# Reshaping a nanobody against a Hymenobacter DUF3168 protein

A helical leucine stood out at the binding site on the target, a DUF3168 domain-containing protein from Hymenobacter: the starting nanobody both packed against its side chain and hydrogen-bonded to its backbone.

Target sequence: MSFQVVEPGQLIRSLLTQNAPVVALLGYVEAGESKYRIYPLRAPQGTPFPYVCYQVISQNADTSASCDLDDTARVQLSLFTQTYTEVCTLSQACRKALHRQRVDSVTIDLDQQLDHYSDPALCYFRTQDYLLEGLES

Starting nanobody: EVQLVESGGGLVQTGGSLRLSCTASGSLSSFYIMGWYRQVPGTQYELVAGINKYGYKAYEDSVKGRFTISRDNAKNTLYLQMNSLKPEDTGMYYCAGDFSIVGPSSWGQGTQVTVSS

This is the structural model for those sequences.
Amino acid sequence: MSFQVVEPGQLIRSLLTQNAPVVALLGYVEAGESKYRIYPLRAPQGTPFPYVCYQVISQNADTSASCDLDDTARVQLSLFTQTYTEVCTLSQACRKALHRQRVDSVTIDLDQQLDHYSDPALCYFRTQDYLLEGLES
Amino acid sequence: EVQLVESGGGLVQTGGSLRLSCTASGSLSSFYIMGWYRQVPGTQYELVAGINKYGYKAYEDSVKGRFTISRDNAKNTLYLQMNSLKPEDTGMYYCAGDFSIVGPSSWGQGTQVTVSS
């Protein structure tokens, strides 16, 4: 018996890059290719706003005998923007791409959202924590 | 502050074309992103096409290759060229700058596009 492993961060990135509002905000063309300012963990130095970083901050295996699909993960998006209006717009687009989505057995729900401002970076950033359930195939 | 007025909708047969216009009372360059949105009755609004300040154009999958977004900064006008129209493109089309967390309450009256078979 083989199992298909679902990488939570890659799933999140895939849903974001399939969403027209998100790619409208984060997309650019480089050398004739579409690229997106969506990065694992941290963006390259000098990346212009807006951009998104994602991080799997926990992943828990659950072997409860009563549940077929019980592995969970928490993925945090960090949304970095020049203005507060931009962080609100980007966060709504990301929420619409991810909240209450189902991909096969996996469900994704926004669990927590917090606003921040970085004085050293002179930027607004917002964190969104998404809870993924049903990760085992 | 900046008022956006849509025009160019109408009744057209399947396979036909329409060009929507969105004229702003102020400078279009003040928006990070501008876009065309549509509402299919009984559903949520969806972004049909968008253009950001870096010039990146994004399209909803169902319209790629058929619709083209563009802007004319001298006329403060955003355009949506719609070719090869299908009945499923029927809906109310709205022009908006930047996405609001409160949704479309700040949008204008829109322009109706109806595609007959």
């Amino acid at each position: 018996m083989s199992f298909q492993v679902v990488e939570p961060g890659q799933l999140i990135r895939s849903l974001l890059t399939q969403n027209a509002p998100v790619v409208a905000l984060l997309g650019y063309v480089e050398a004739g290719e579409s690229k997106y300012r969506i990065y694992p963990l941290r963006a390259p130095q000098g990346t212009p706003f807006p951009y998104v970083c994602y991080q799997v901050i926990s992943q828990n295996a659950d072997t409860s005998a009563s549940c077929d699909l019980d592995d969970t993960a928490r993925v945090q998006l960090s949304l970095f923007t020049q203005t507060y209006t931009e962080v609100c717009t980007l966060s709504q687009a990301c929420r619409k791409a991810l909240h209450r989505q189902r991909v096969d057995s996996v469900t994704i729900d926004l669990d927590q959202q917090l606003d921040h401002y970085s004085d050293p970076a002179l930027c607004y950033f917002r964190t969104q924590d998404y809870l993924l359930e049903g990760l085992e195939s | 502050e900046v008022q956006l007025v849509e025009s160019g909708g109408g009744l057209v047969q399947t396979g036909g074309s329409l060009r929507l216009s969105c004229t702003a009372s102020g400078s279009l360059s003040s928006f990070y992103i501008m876009g065309w949105y549509r509402q299919v009755p009984g559903t949520q609004y969806e972004l049909v096409a968008g253009i950001n300040k870096y010039g990146y154009k994004a399209y909803e999958d169902s319209v790629k290759g058929r619709f083209t977004i563009s802007r004319d900064n001298a006329k403060n006008t955003l355009y949506l060229q719609m070719n090869s129209l299908k009945p499923e493109d029927t809906g109310m089309y709205y022009c908006a700058g930047d996405f609001s967390i409160v949704g479309p309450s700040s949008w204008g009256q829109g322009t109706q596009v109806t595609v007959s078979s």

Every structure and effect on binding described here was computed from a predicted interface, and none was measured. Numbering runs sequentially along each chain, without an antibody scheme.

That leucine, target Leu25, met the binder's Tyr32 and Ile33 in CDR1 and Phe99 in CDR3. The binder's CDR2 lay along the same helix and the following strand, with Asn52 hydrogen-bonded to the backbone of target Ala24 and Gly27. Each mutant carried substitutions in the binder and was compared with the working design, the best so far.

## 1. Serine 100 to glycine

Ser100, in CDR3, had no stable contact with the target. Applied to the working design, glycine was predicted to be roughly neutral and was not kept. It made no stable contact either, although binder Val102 now packed against target Gln92. The serine side chain apparently contributed little.

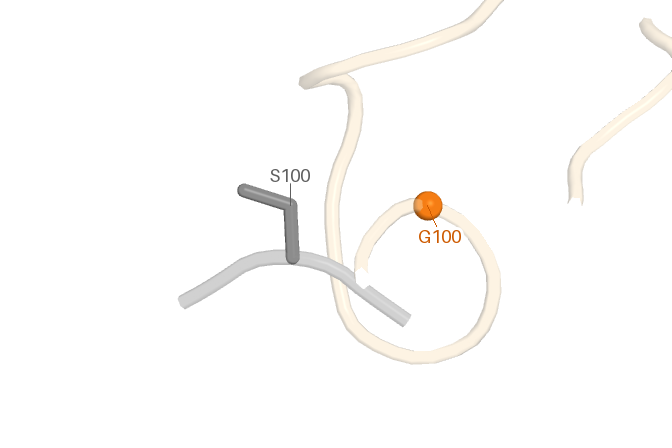
Serine 100 to glycine, with the old binder overlaid on the new pose, in the close-up colours of gray for old side chains, orange for new and blue for target residues (none near enough here). Only one of the repeated predictions is pictured each time, with dashes for its possible hydrogen bonds; some don't hold up in repeat predictions, and the text doesn't count them.

## 2. Tyrosine 59 to aspartate

Tyr59, in CDR2, only grazed target Ala20. Predicted affinity following the substitution turned out lower, and the mutant could not be placed confidently on the target. So faint a contact does not explain the loss; the ring may have supported the binder's own structure.

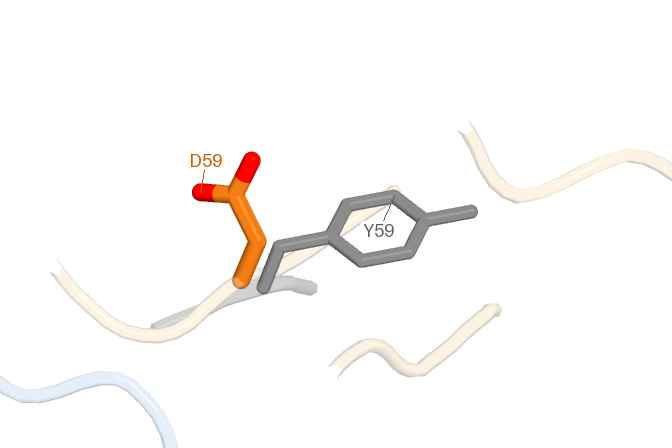
Tyrosine 59 to aspartate, with no target residue near enough to draw.

## 3. Phenylalanine 99 to glutamate, proline 104 to glutamate

In CDR3, Phe99 packed against target Leu25 and Thr89, while Pro104 had no lasting contact. The predicted advantage went heavily to the working design, and the mutant's position was uncertain. A carboxylate probably suited the leucine poorly, though losing proline could also have loosened the loop.

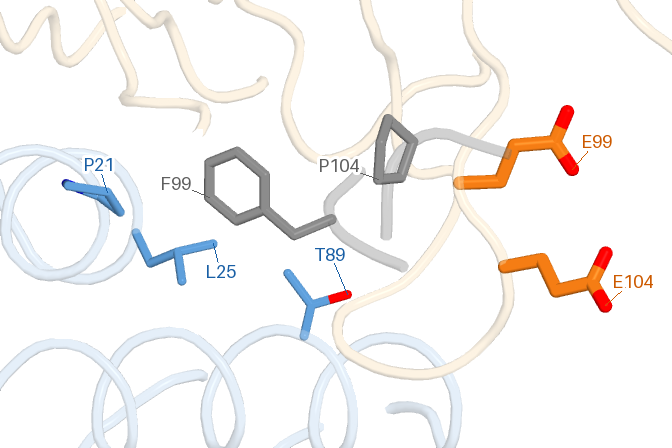
Glutamates 99 and 104, overlaid on the earlier pose, with target Pro21, Leu25 and Thr89.

## 4. Tyrosine 56 to leucine, tyrosine 59 to phenylalanine

Tyr56, in CDR2, lay across target Val23, Gly27, Tyr28, Ser34 and Tyr36; Tyr59 brushed target Ala20. Modelled binding after these substitutions was much weaker, with no reliable placement. Branched leucine may have fitted badly where a flat ring had lain, but the hydroxyl lost at 59 could also have mattered.

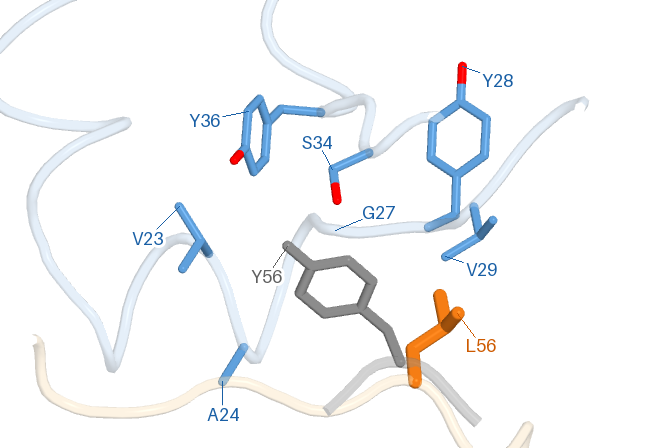
Tyrosine 56 to leucine, overlaid on the earlier pose, near target Val23, Gly27, Tyr28 and Tyr36.

## 5. Isoleucine 33 to arginine, tyrosine 59 to tryptophan

Ile33 rested on target Ala24 and Leu25, and Tyr59 lay at the margin by target Ala20. The prediction flagged a possible loss of affinity and gave no dependable arrangement. A long, charged arginine was plausibly a poor partner for the nonpolar patch, although the larger ring at 59 may have contributed.

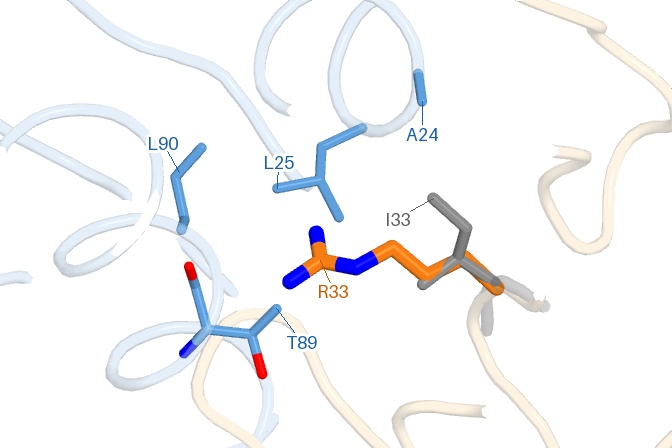
Isoleucine 33 to arginine, overlaid on the earlier pose, with target Ala24, Leu25, Thr89 and Leu90.

## 6. Asparagine 52 to tyrosine, tyrosine 54 to phenylalanine, tyrosine 56 to glutamate

Asn52 hydrogen-bonded to the backbone of target Ala24 and Gly27. Tyr54 packed on target Arg37 and bonded to the Phe49 backbone, while Tyr56 covered the surface around target Tyr28. Once the substitutions were introduced, the predicted interaction weakened greatly, leaving the complex poorly defined. Losing the compact amide at 52 or adding charge at 56 could each have been responsible.

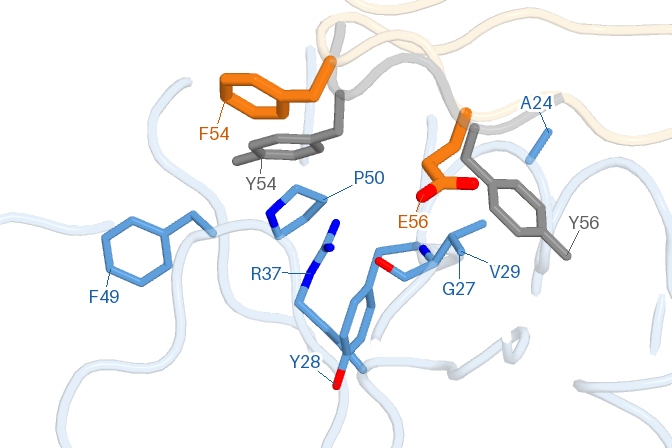
Tyrosine 56 to glutamate and tyrosine 54 to phenylalanine, overlaid on the earlier pose, near target Gly27, Tyr28, Arg37 and Phe49.

## 7. Tyrosine 54 to leucine, alanine 58 to leucine

Tyr54 reached target Arg37 and Phe49, and Ala58, also in CDR2, sat against target Val23 and Ala24. Applied to the working design, the pair was computed to disfavor binding strongly, and no trustworthy complex emerged. Leucine may have been too bulky where a methyl group already met the helix, or the ring at 54 may have been missed.

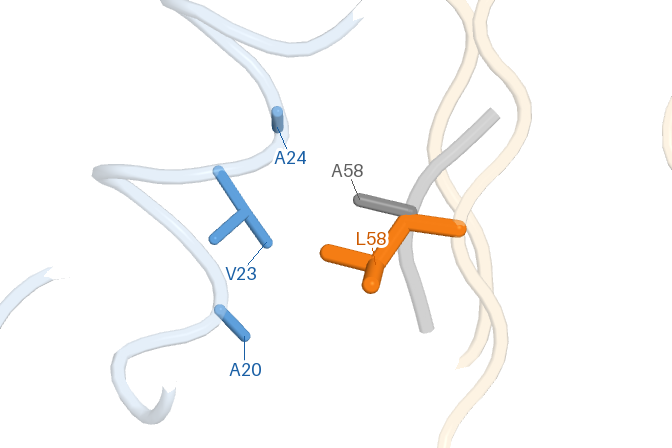
Alanine 58 to leucine, with target Ala20, Val23 and Ala24.

## 8. Tyrosine 54 to phenylalanine, valine 102 to histidine, serine 105 to aspartate

Tyr54 contacted target Arg37 and the Phe49 backbone; Val102 and Ser105, in CDR3, had no stable contacts. Predicted affinity turned out higher, and this mutant became the working design.

The binder shifted on the target. Phe54 gave up the hydrogen bond but packed on target Tyr28 and Arg37, His102 met target Thr85, and Asp105 stayed free. Binder Ala58 gained target Ala20, binder Ile101 gained target Leu25 and Pro50, and framework Leu47 lost target Pro21. Better overall seating may explain the gain, which could not be assigned to any one substitution.

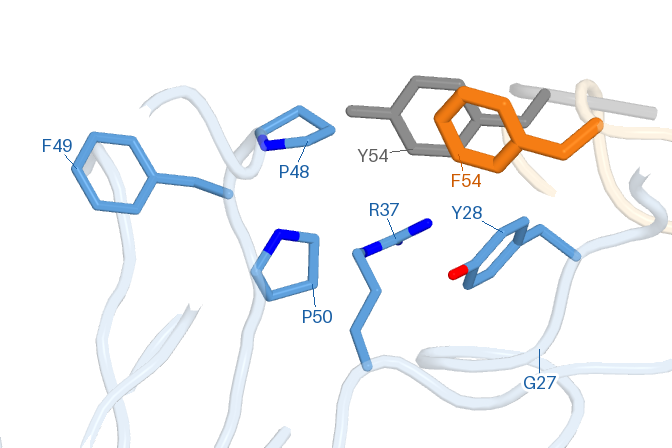
Tyrosine 54 to phenylalanine, near target Tyr28, Arg37 and Phe49.

## 9. Tyrosine 56 to aspartate, isoleucine 101 to glutamate

Tyr56 retained its packing and now hydrogen-bonded to target Tyr36. Ile101, in CDR3, packed on target Leu25, Pro50, Glu86 and Thr89, its backbone bonding to Thr89. The predicted comparison went to the working design by a wide margin, with the mutant's placement unresolved. Both carboxylates probably resisted burial, and Glu101 may also have been repelled by target Glu86.

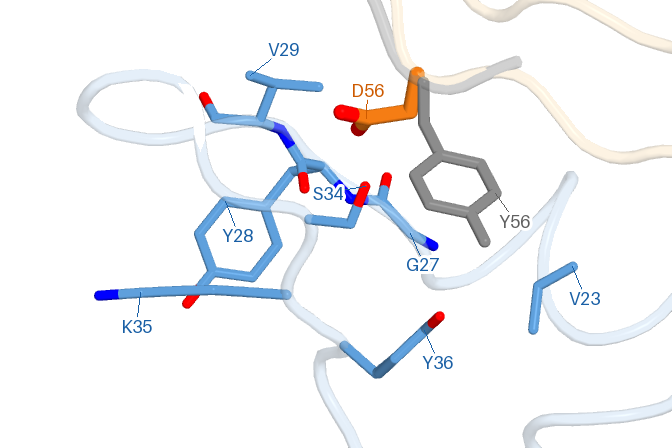
Tyrosine 56 to aspartate, overlaid on the earlier pose, near target Val23, Tyr28, Lys35 and Tyr36.

## 10. Isoleucine 101 to alanine

Ile101 lay among target Leu25, Pro50, Glu86 and Thr89. Modelled binding after this substitution was stronger, and alanine was carried forward. Ala101 only skimmed target Leu25, Glu86 and Thr89, but binder His102 gained packing on Glu86 and a backbone hydrogen bond to Thr89. The smaller side chain probably let its neighbour settle against the helix.

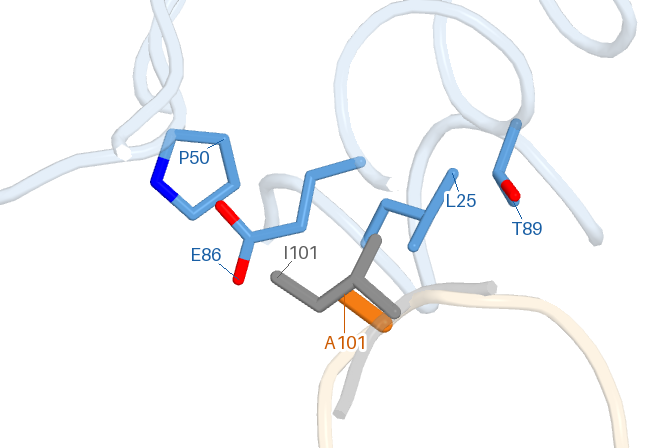
Isoleucine 101 to alanine, with target Leu25, Pro50, Glu86 and Thr89.

## 11. Isoleucine 33 to threonine, phenylalanine 54 to glutamine, tyrosine 56 to phenylalanine

Ile33 packed on target Ala24 and Leu25, and Phe54 on target Tyr28 and Arg37. Tyr56 spanned target Val23 to Tyr36, hydrogen-bonding to the latter. The prediction flagged a large possible loss of affinity, without a credible binding position. Polar replacements at 33 and 54 may have eroded nonpolar packing, though their effects were inseparable from the change at 56.

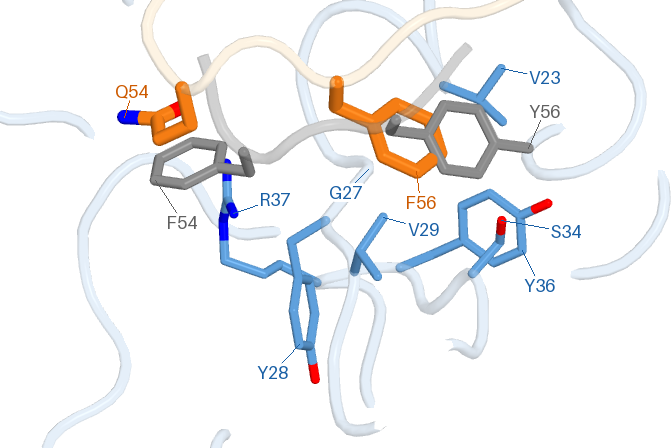
Tyrosine 56 to phenylalanine and phenylalanine 54 to glutamine, near target Tyr28, Tyr36 and Arg37.

## 12. Tyrosine 32 to leucine

Tyr32 packed on target Leu25 and Pro50 and hydrogen-bonded to the Leu25 backbone. Once leucine was introduced, the predicted interaction weakened sharply, and the binder's location became uncertain. This lone substitution suggested that a nonpolar side chain was insufficient without tyrosine's reach, ring or hydroxyl.

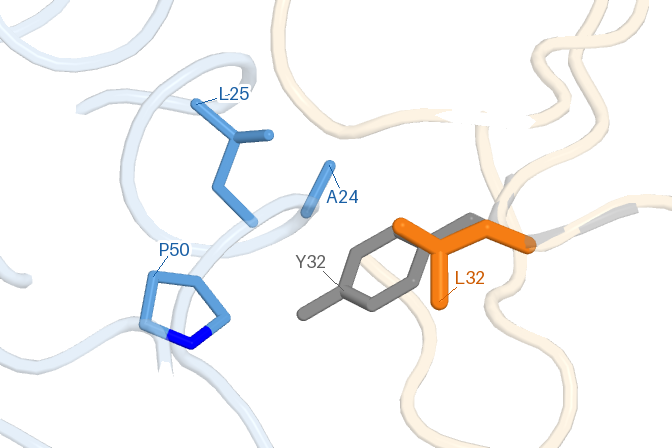
Tyrosine 32 to leucine, overlaid on the earlier pose, with target Ala24, Leu25 and Pro50.

## 13. Leucine 28 to isoleucine, tyrosine 56 to alanine

Binder Leu28, in CDR1, had no stable contact, whereas Tyr56 packed on target Val23, Gly27, Tyr28, Ser34 and Tyr36 and bonded to Tyr36. Applied to the working design, the pair was predicted to favor binding, and both were kept.

Ile28 remained out of contact. Ala56 packed only on target Gly27 and Tyr28, but Phe54 gained a backbone-to-backbone hydrogen bond with target Val29. Removing the ring may have let CDR2 approach the strand, although an indirect effect of Ile28 remained possible. The earlier losses involving position 56 therefore did not mean that tyrosine was required.

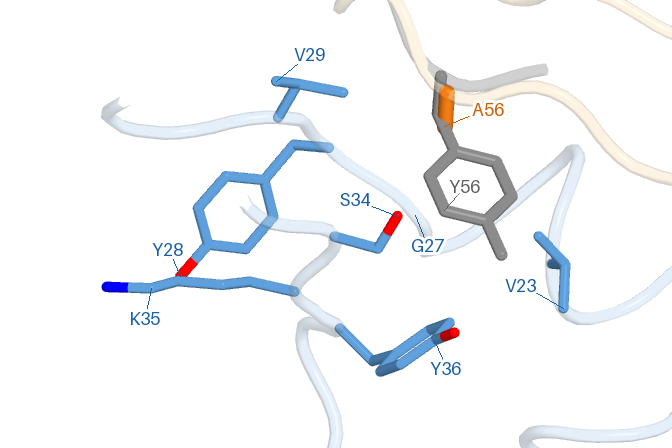
Tyrosine 56 to alanine, near target Gly27, Tyr28, Val29 and Tyr36.

## 14. Glycine 55 to phenylalanine, alanine 58 to glycine, tyrosine 59 to phenylalanine

In CDR2, Gly55 grazed target Val29, Ala58 packed on target Ala20, Val23 and Ala24, and Tyr59 brushed Ala20. Expected affinity turned out far lower, and the mutant could not be positioned reliably. A ring at 55 may have crowded the strand, while glycine at 58 removed a well-seated methyl group; neither effect was isolated.

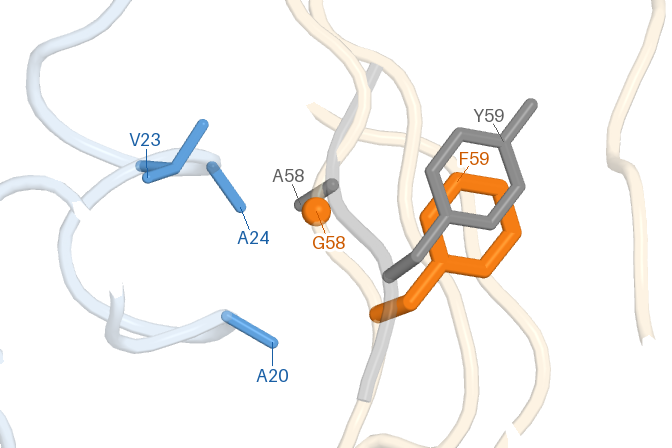
Alanine 58 to glycine and tyrosine 59 to phenylalanine, with target Ala20, Val23 and Ala24.

## 15. Alanine 58 to tyrosine, histidine 102 to tyrosine, glycine 103 to serine

Ala58 sat against target Ala20, Val23 and Ala24. His102 packed on target Thr85 and Glu86 and hydrogen-bonded to Thr83 and, through its backbone, Thr89, which binder Gly103 just reached. The predicted advantage lay overwhelmingly with the working design, and the mutant's arrangement was doubtful. Each replacement was larger, so crowding against either helix was plausible.

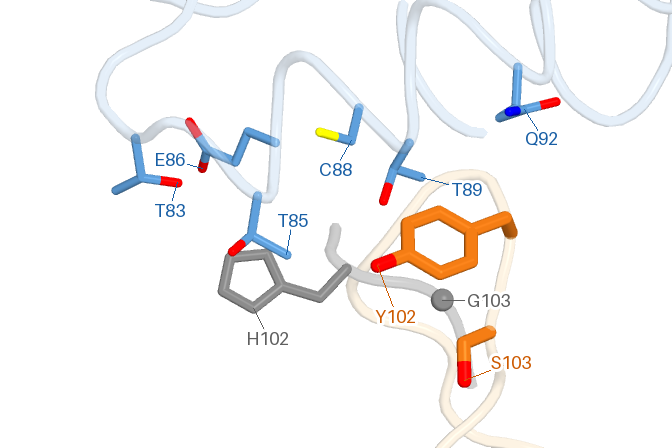
Histidine 102 to tyrosine and glycine 103 to serine, overlaid on the earlier pose, near target Thr83, Thr85, Glu86 and Thr89.

## 16. Tyrosine 32 to leucine, serine 100 to asparagine

Tyr32 held its contacts with target Leu25 and Pro50 and now also hydrogen-bonded to target Arg37. Ser100 lightly touched target Glu86. Computed binding after these substitutions was far weaker. Leu32 made no stable contact, Asn100 still only skimmed Glu86, and binder His102 lost its backbone bond to target Thr89. Given mutant 12, losing the tyrosine was the likelier cause.

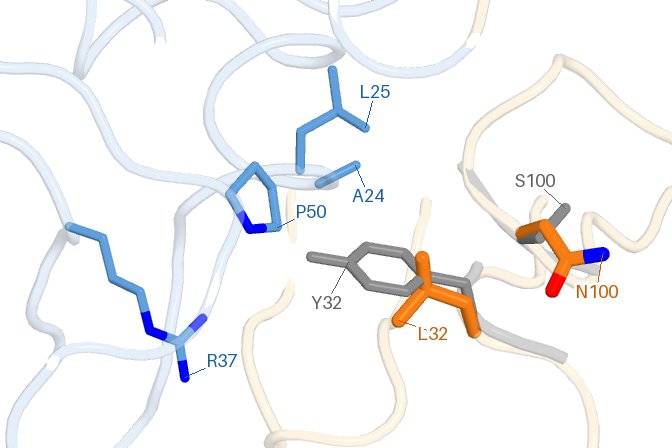
Tyrosine 32 to leucine and serine 100 to asparagine, with target Ala24, Leu25, Arg37 and Pro50.

## 17. Lysine 57 to isoleucine

Lys57, in CDR2, made glancing contact with target Val23. The prediction suggested little change in affinity, and lysine was retained. Ile57 touched Val23 just as lightly, while binder Ala56 lost its packing on target Tyr28. This side chain probably lay too far from the interface to matter much.

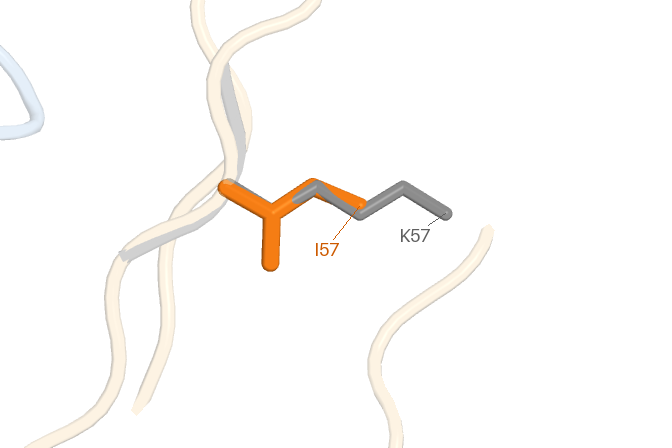
Lysine 57 to isoleucine, with no target residue near enough to draw.

## What the predictions favored

The best design was mutant 13, which had a confidently modelled interface and far better predicted binding than the start. It carried Ile28, Phe54, Ala56, Ala101, His102 and Asp105.

Final nanobody: EVQLVESGGGLVQTGGSLRLSCTASGSISSFYIMGWYRQVPGTQYELVAGINKFGAKAYEDSVKGRFTISRDNAKNTLYLQMNSLKPEDTGMYYCAGDFSAHGPDSWGQGTQVTVSS

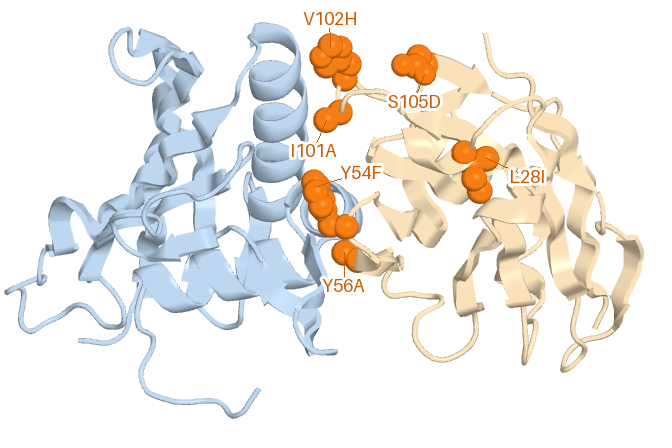
The whole final complex, with the target pale blue, the binder pale orange and side chains that differ from the start as orange spheres.

Around target Leu25, the predictions favored binder Tyr32, combining ring packing with hydrogen bonds, beside nonpolar Ile33. Along the target's helix and strand, they favored Asn52 for backbone bonding, an aromatic ring at 54 against target Tyr28, and alanines at 56 and 58 for close approach. At the helix bearing target Thr85, Glu86 and Thr89, they favored a small residue at 101 beside a histidine at 102 that could both pack and hydrogen-bond.

The clearest substitutions to avoid were leucine at 32 and aspartate at 59. Evidence from combined substitutions also argued against charge at 33, 56, 99 or 101, and against added bulk at 52, 55 or 58. Overall, the predictions favored side chains small enough to let the loops make backbone hydrogen bonds with the target, even at the cost of some packing.